The starting design is a 67-residue minibinder with two helices joined by a loop, modelled against phosphopantetheine adenylyltransferase from Acetobacteraceae.

Target sequence: MQTDVSPNDERVGFYPGTFDPFTLGHLDIARRALSLVDRLVIGVSLNPGKAPRLPVAERCEAIAETFARENISRVQVASFNTLMVDAARAHGAQFVIRGLRSESDLTSEMPMAAINRRLAPELETVFLTAREEHRLIASSLVRELLVYGGDIRPYVPENIARRLLSNPAEKPT

Starting binder: SIEEIIKALEKELKFLYRLERKIEKQIAKIEDEDSEEYFYLTQFLKSVKALIPLVEEELEEAKEEAQ

Here is the predicted structure of the unmutated complex.
Amino acid sequence: MQTDVSPNDERVGFYPGTFDPFTLGHLDIARRALSLVDRLVIGVSLNPGKAPRLPVAERCEAIAETFARENISRVQVASFNTLMVDAARAHGAQFVIRGLRSESDLTSEMPMAAINRRLAPELETVFLTAREEHRLIASSLVRELLVYGGDIRPYVPENIARRLLSNPAEKPT
Amino acid sequence: SIEEIIKALEKELKFLYRLERKIEKQIAKIEDEDSEEYFYLTQFLKSVKALIPLVEEELEEAKEEAQ
């Protein structure tokens, strides 16, 4: 029995975040989302803060490179500067993918999912829980390690580690 | 009924106004504006702010329909 999905029945997921940087926790969530959808759009938000560690274009390139190195062709990377529901719509997504590392994450994410359903009733938010080994991984941890010269390689994809180490963080003043 | 719809929309608006204020308070407490928490809360606030006028319009339309 053939299980191919026609283009009109394609299940598309949208995975939004700042990804500054994209971590092994994010990679795990994205891989597992691909078991649920036919195509995944990783949406890279322009960082609302003043000092993004990598410009949005470099974040997008690094993420795309990560999946290319794994021979995964069902991932598209795009930046966005709008509401996440509008970005998801622009890419034809039916699902918004979010990761949960803690019960605290669930508490904040459930109300936002309800609001987003009201804004865009055609979009379904899907939560994927972090694996145990990734629950403490956060982009802020990686950024902090870079400031103090710590080893970031356990927390980010190899190609992203090389990009970050080639451009050492400057101490905030 | 249209009256039940009006009551539901009024309840929804009251909730949204309280939620907007709650999120604004939470954002004000965040020191690291490069954090994922700050990103989530600002996205959440933007979504609430986008929804409020839509629900206000729905309520106005429902009230006109009930006349």
């Amino acid at each position: 029995m053939q299980t191919d999905v026609s283009p009109n029945d394609e299940r598309v997921g949208f995975y939004p975040g700042t990804f500054d940087p994209f971590t092994l926790g994010h990679l795990d969530i994205a891989r597992r989302a691909l078991s649920l959808v036919d195509r995944l759009v990783i949406g890279v938000s322009l960082n609302p803060g003043k000092a993004p560690r990598l410009p949005v274009a470099e974040r997008c390139e690094a993420i795309a490179e990560t999946f290319a190195r794994e021979n995964i062709s069902r991932v598209q990377v795009a930046s966005f500067n709008t509401l996440m529901v509008d970005a998801a719509r622009a890419h034809g997504a039916q699902f918004v993918i979010r990761g949960l590392r803690s019960e605290s994450d669930l508490t904040s994410e459930m109300p936002m999912a309800a609001i987003n359903r009201r804004l865009a009733p055609e979009l379904e938010t899907v939560f994927l829980t972090a694996r145990e080994e990734h629950r403490l991984i956060a982009s802020s941890l990686v950024r902090e390690l870079l400031v103090y010269g710590g080893d970031i390689r356990p927390y980010v994809p190899e190609n992203i580690a090389r990009r970050l180490l080639s451009n050492p963080a400057e101490k905030p003043t | 009924s249209i009256e039940e719809i009006i009551k539901a929309l009024e309840k929804e608006l009251k909730f949204l106004y309280r939620l907007e204020r709650k999120i604004e308070k939470q954002i004000a407490k965040i020191e690291d504006e490069d954090s994922e928490e700050y990103f989530y809360l600002t996205q959440f606030l933007k979504s609430v702010k986008a929804l409020i006028p839509l629900v206000e319009e729905e309520l106005e339309e429902a009230k006109e329909e009930a006349q």

The binder's second helix supplies most of the interface, laying F44, V48 and L51 along a target helix that carries P111, M112, I115 and L119. Nearby, the binder's E12 and E58 form salt bridges with the target's R118. All structures and binding effects here come from computation, and none was measured.

What does F39→H do, where the second helix rests a phenyl ring on the target's G17, T18 and S45? The replacement is computed to be about neutral, so the start remains the running best. Histidine touches the target's T18 and P48, while the binder's Q43 and S47 lose their hydrogen bonds. The contacts don't explain why those losses cost so little.

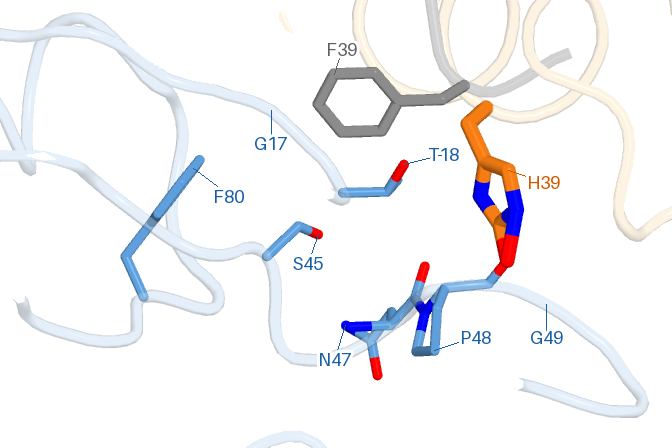
F39→H near the target's G17, T18, S45 and P48, with the old side chain gray, the new one orange and target residues blue. Each close-up shows one of several predicted models, with close polar atoms joined by dashes; the text follows the consensus of the predictions, so the two can differ.

How do E12→A, L16→R and Y40→F fare together? E12 pairs with the target's R118, L16 grazes I115, and Y40 brushes R98, E109 and M112. The step is computed to be unfavorable. F40 settles against the target, but the salt bridge from position 12 disappears and the new arginine sits near R118. Trading attraction for repulsion probably hurts.

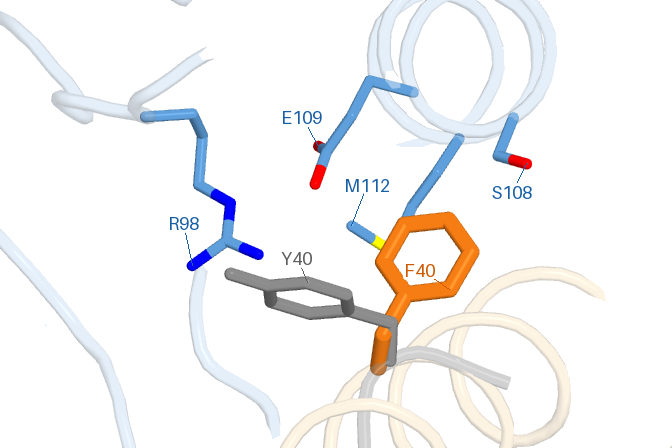
Y40→F beside the target's R98, S108, E109 and M112.

What about D34→V, F39→Y and F44→I? The loop's D34 touches the target's A51 and hydrogen-bonds through backbone to R143, F39 lies on G17, T18 and S45, and F44 covers P111, M112 and I115. This combination is computed to be unfavorable. V34 meets K50 without that hydrogen bond, Y39 shifts toward P48, and I44 leaves P111 and I115 for S108. Any of the three could be responsible.

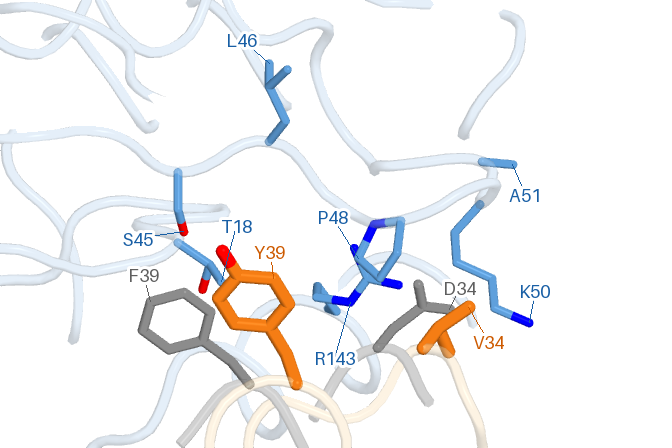
F39→Y and D34→V near the target's T18, S45, K50, A51 and R143.

What follows from L19→F, D32→S and V55→P? L19, in the first helix, rests on the target's I115, while D32 and V55 only skim R143 and R118, respectively. The result is computed to be strongly unfavorable. F19 moves to P111, S32 reaches K50, and P55 makes no lasting contact. Proline lacks the backbone hydrogen a helix needs, making it a plausible culprit, though it is not tested alone.

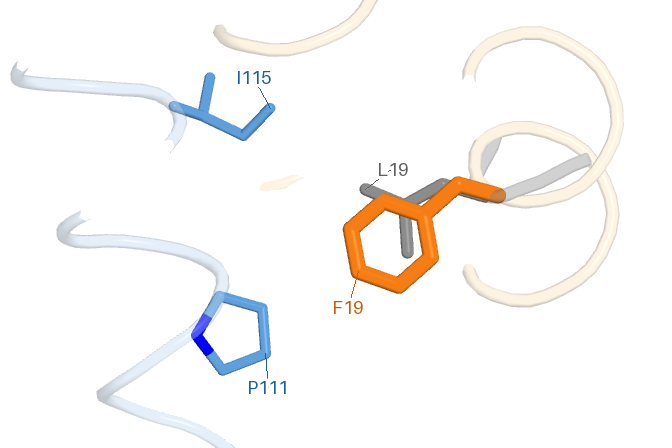
L19→F beside the target's P111 and I115.

How does the binder respond to Y38→H, F44→Y and L51→I? Y38 touches the target's P48, F44 sits on P111, M112 and I115, and L51 spans I115, R118 and L119. Together they are computed to be unfavorable. I51 keeps its partners, but H38 disengages and the binder's positions 19, 44 and 48 all lose I115. Uncovering that hydrophobic side chain may be the cost.

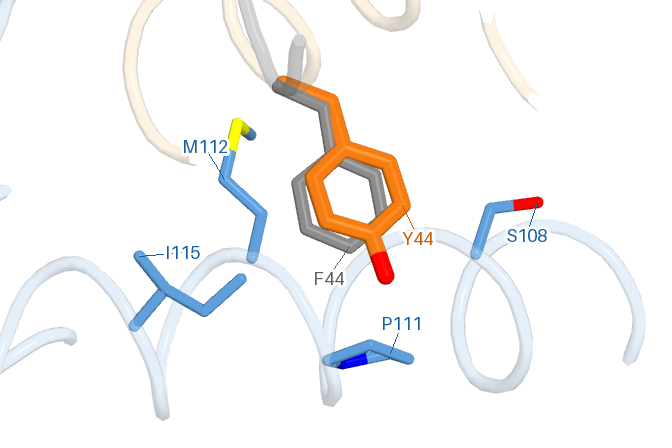
F44→Y among the target's S108, P111, M112 and I115.

What happens with L51→Q alone, at the leucine lying across the target's I115, R118 and L119? It is computed to be strongly unfavorable. Glutamine still reaches R118 and L119, but both it and the binder's V48 lose I115. A polar amide likely makes a poor cover for this greasy patch.

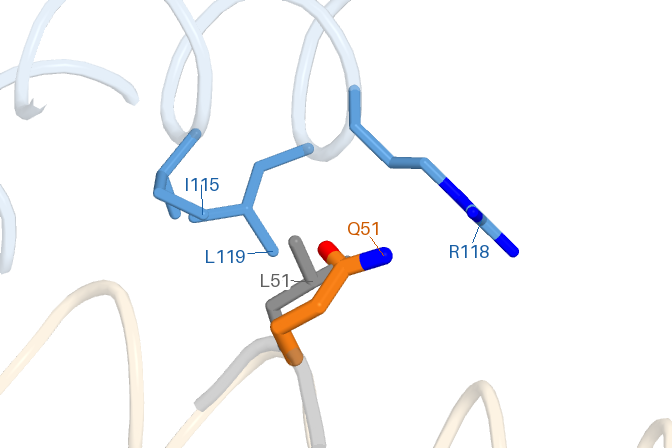
L51→Q beside the target's I115, R118 and L119.

And E12→W, at a glutamate that leans on the target's R118 and pairs with its charge? This step is computed to be highly unfavorable. Tryptophan merely grazes I115 and R118, apparently offering little in exchange for the lost salt bridge.

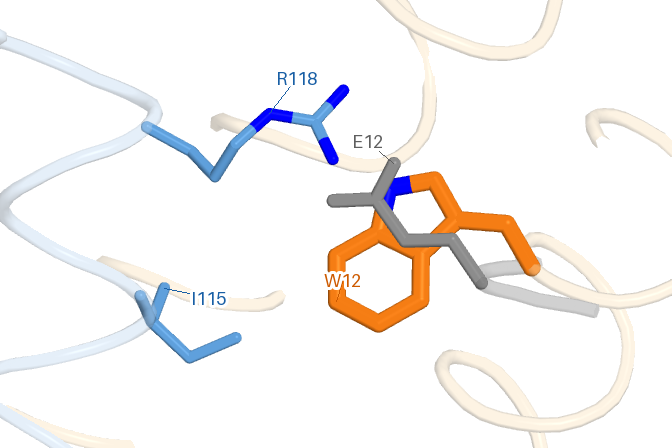
E12→W near the target's I115 and R118.

What comes of F44→L, which removes the ring over the target's P111, M112 and I115? The replacement is computed to be favorable and becomes the running best. Leucine keeps P111 and M112, and the binder's D34 and Y40 gain the target's G49 and M84, although S47 loses its hydrogen bond to N116. A smaller hydrophobic side chain may let the helix seat more comfortably.

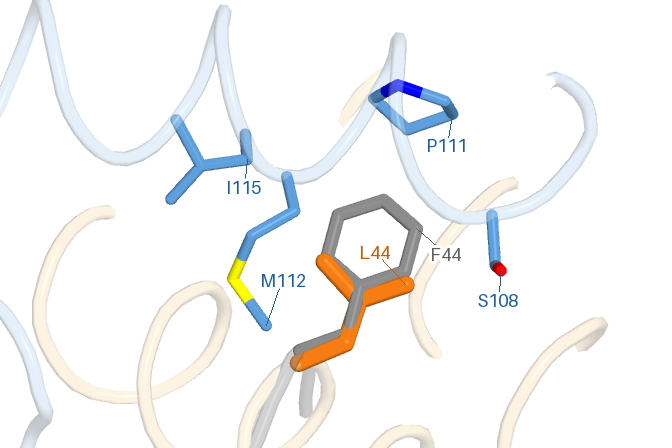
F44→L among the target's S108, P111, M112 and I115.

With L44 in place, what do D32→N, A50→E and L54→F bring? D32 now forms a salt bridge with the target's R143, A50 lightly touches L83 and L119, and L54 brushes L119. The set is computed to be strongly unfavorable. N32 and F54 hold no stable contacts, and E50 presses against both leucines. Losing an ion pair and putting charge on a nonpolar surface could both contribute.

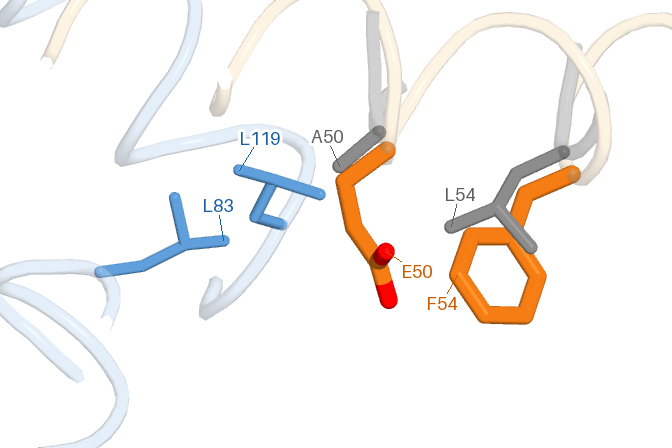
A50→E and L54→F near the target's L83 and L119.

What is the effect of L19→V, where leucine now touches the target's P111 and I115? It is computed to be unfavorable. Valine holds neither contact, and a new salt bridge between the binder's E33 and the target's K50 does not compensate. The shorter side chain probably cannot reach across from the first helix.

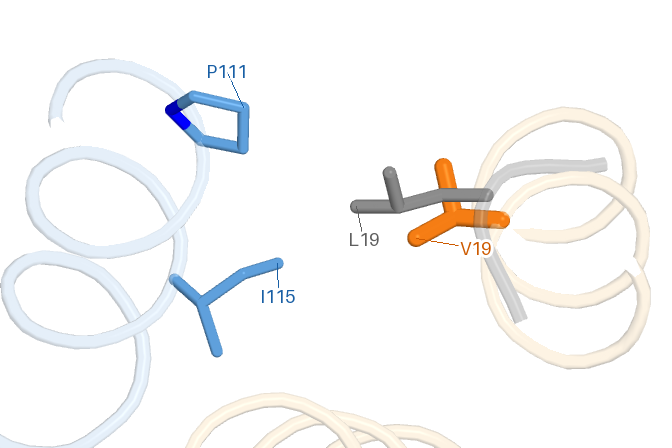
L19→V near the target's P111 and I115.

How do A50→S, L51→D and E58→V turn out? A50 skims the target's L83 and L119, L51 covers I115, R118 and L119, and E58 pairs with R118. The step is computed to be severely unfavorable. No reliable bound arrangement emerges, so new contacts cannot be described. Given the glutamine result, aspartate at 51 is a reasonable suspect, as is removing E58's charge.

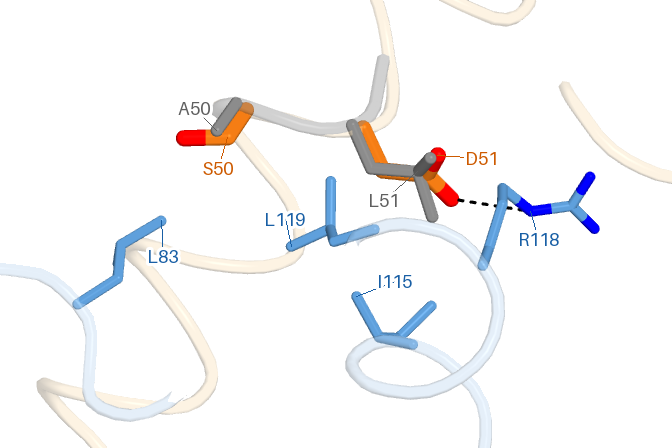
L51→D and A50→S with the target's L83, I115, R118 and L119.

Where do E12→Q, Y40→E and L44→Y lead? E12 pairs with the target's R118, and L44 rests on P111 and M112. Y40 now lies against M84, R98, S108, E109 and M112, hydrogen-bonding to E109. The outcome is computed to be strongly unfavorable. Y44 keeps the same partners, but Q12 offers R118 a hydrogen bond in place of the salt bridge. E40 pairs with R98 yet also approaches the acidic D105 and E109, so repulsion may offset that gain.

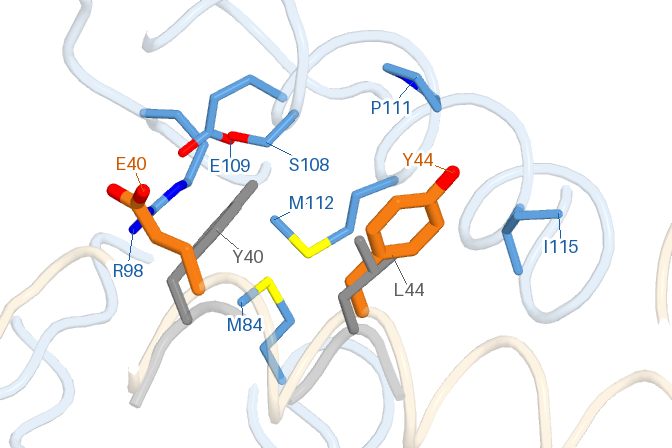
Y40→E and L44→Y near the target's R98, E109, P111 and M112.

What if L19→N, F39→N and Y40→N are combined? L19 touches the target's P111 and I115, F39 covers G17, T18, S45 and P48, and Y40 stretches from M84 and R98 to M112. These replacements are computed to be unfavorable. N19 detaches, N39 retains only P48, and N40 makes glancing contacts. Three small polar residues probably surrender too much packing at once.

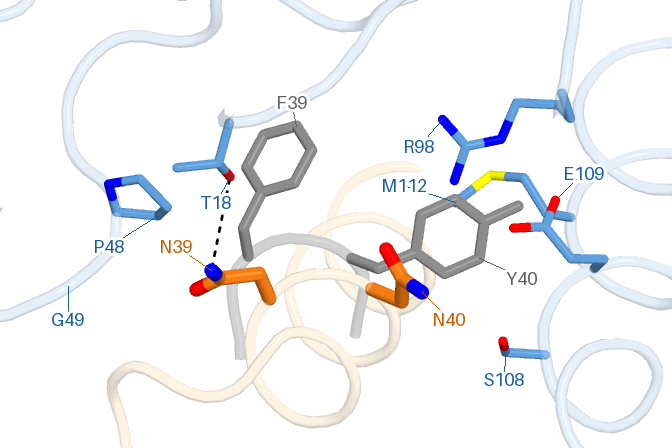
Y40→N and F39→N near the target's T18, P48, R98 and E109.

How does F39→M compare, at the ring lying on the target's G17, T18, S45 and P48? It is computed to make little difference, and the running best keeps F39. Methionine retains all but P48, suggesting that this site does not require an aromatic ring.

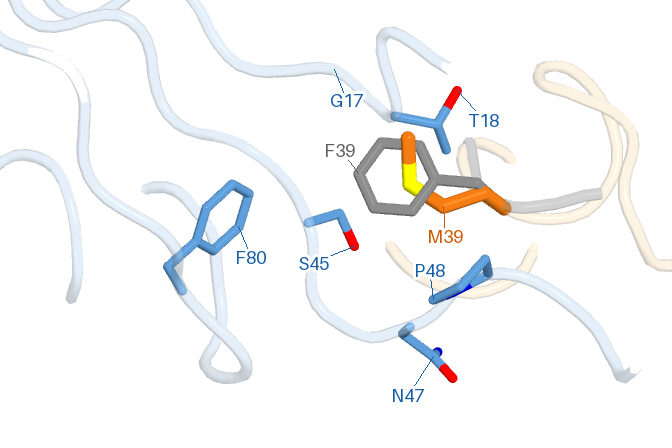
F39→M beside the target's G17, T18, S45 and P48.

What does L44→M change over the target's P111 and M112? The effect is computed to be roughly neutral, so L44 stays. Methionine keeps M112 and exchanges P111 for S108. As another flexible hydrophobic residue of similar size, it presumably fills the space about as well.

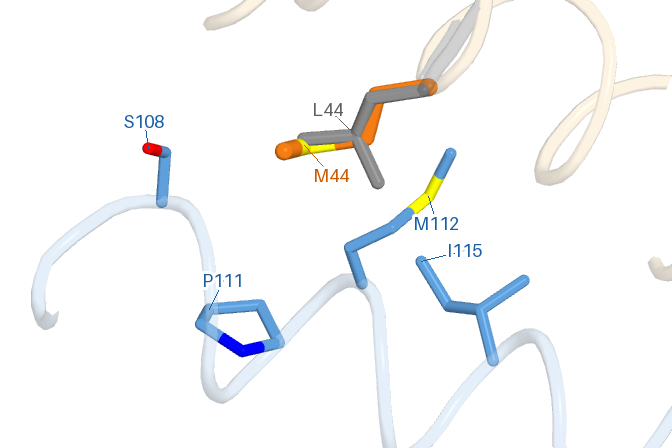
L44→M among the target's S108, P111, M112 and I115.

What of Q43→T, at a glutamine that leans on the target's M84 and hydrogen-bonds to the backbone of T82 and M84? This replacement is computed to be unfavorable. Threonine touches M112 instead, and the binder's D32 loses its salt bridge with R143. Although polar, threonine is probably too short to reach the backbone groups that glutamine engages.

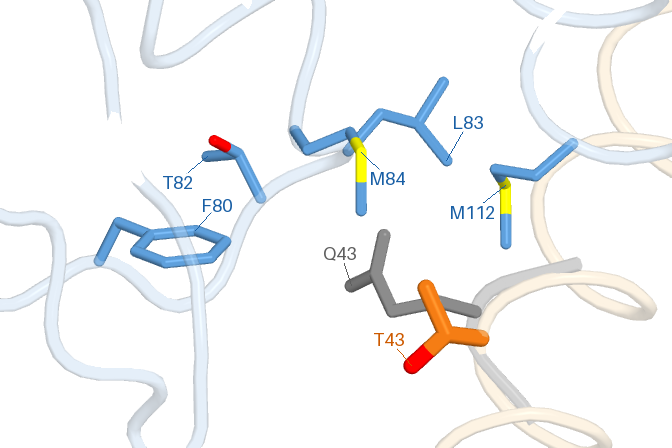
Q43→T near the target's T82, M84 and M112.

How do K22→W, I30→V and Y40→T play out? K22 in the first helix and I30 in the loop have no consistent target partners, while Y40 contacts the target's M84, R98, S108, E109 and M112. The step is computed to be favorable and becomes the running best. W22 rests on T107, T40 hydrogen-bonds to R98, and V30 stays out of contact. The binder's F39 also gains P16 and M84, and L44 reaches I115. Extra packing from tryptophan and room freed by threonine may both help, but their effects cannot be separated.

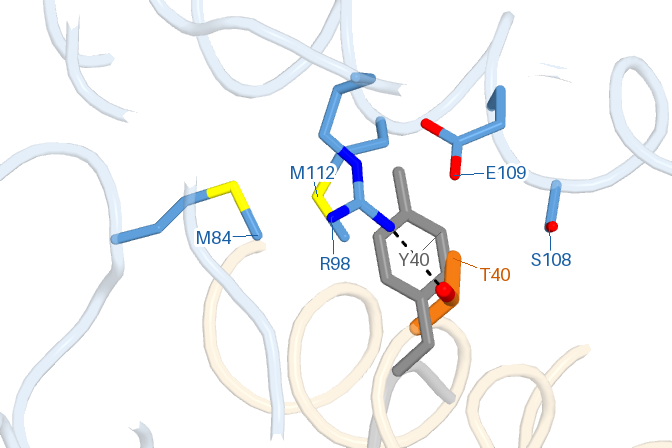
Y40→T beside the target's M84, R98, S108, E109 and M112.

The best design overall thus carries K22→W, I30→V, Y40→T and F44→L. It is predicted to bind far better than the start, with a confidently modelled interface.

Final binder: SIEEIIKALEKELKFLYRLERWIEKQIAKVEDEDSEEYFTLTQLLKSVKALIPLVEEELEEAKEEAQ

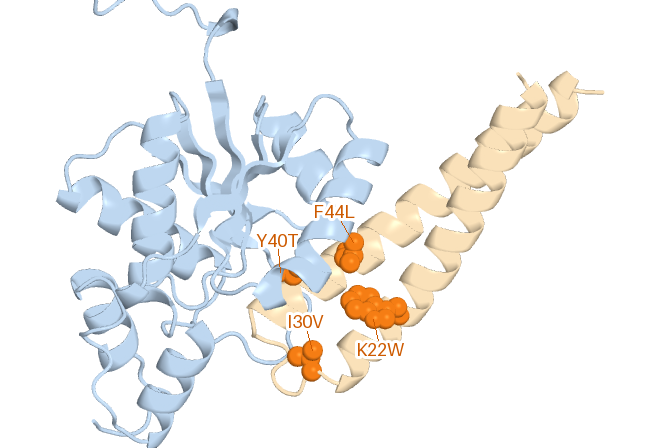
The final complex, with the target pale blue, the binder pale orange and side chains that differ from the start as orange spheres.

The predictions favor hydrophobic cover for the target's P111, M112, I115 and L119, supplied by the binder's L19, L44, V48 and L51. Position 44 does better with leucine or methionine than with phenylalanine. At 39, phenylalanine packs broadly around the target's G17 and T18, though methionine and histidine are tolerated.

Around this core, the models favor acidic residues at binder positions 12 and 58 facing the target's R118, with the clearest evidence for 12. D32 pairs with R143, and Q43 has the length to reach the backbone of T82 and M84. W22 and T40 are supported only as a group with V30. The changes to avoid are shortening 19 or 43, making 51 polar and replacing the charge at 12 with bulk. On less direct evidence, the predictions also discourage proline within the second helix and acidic residues at 40 or 50.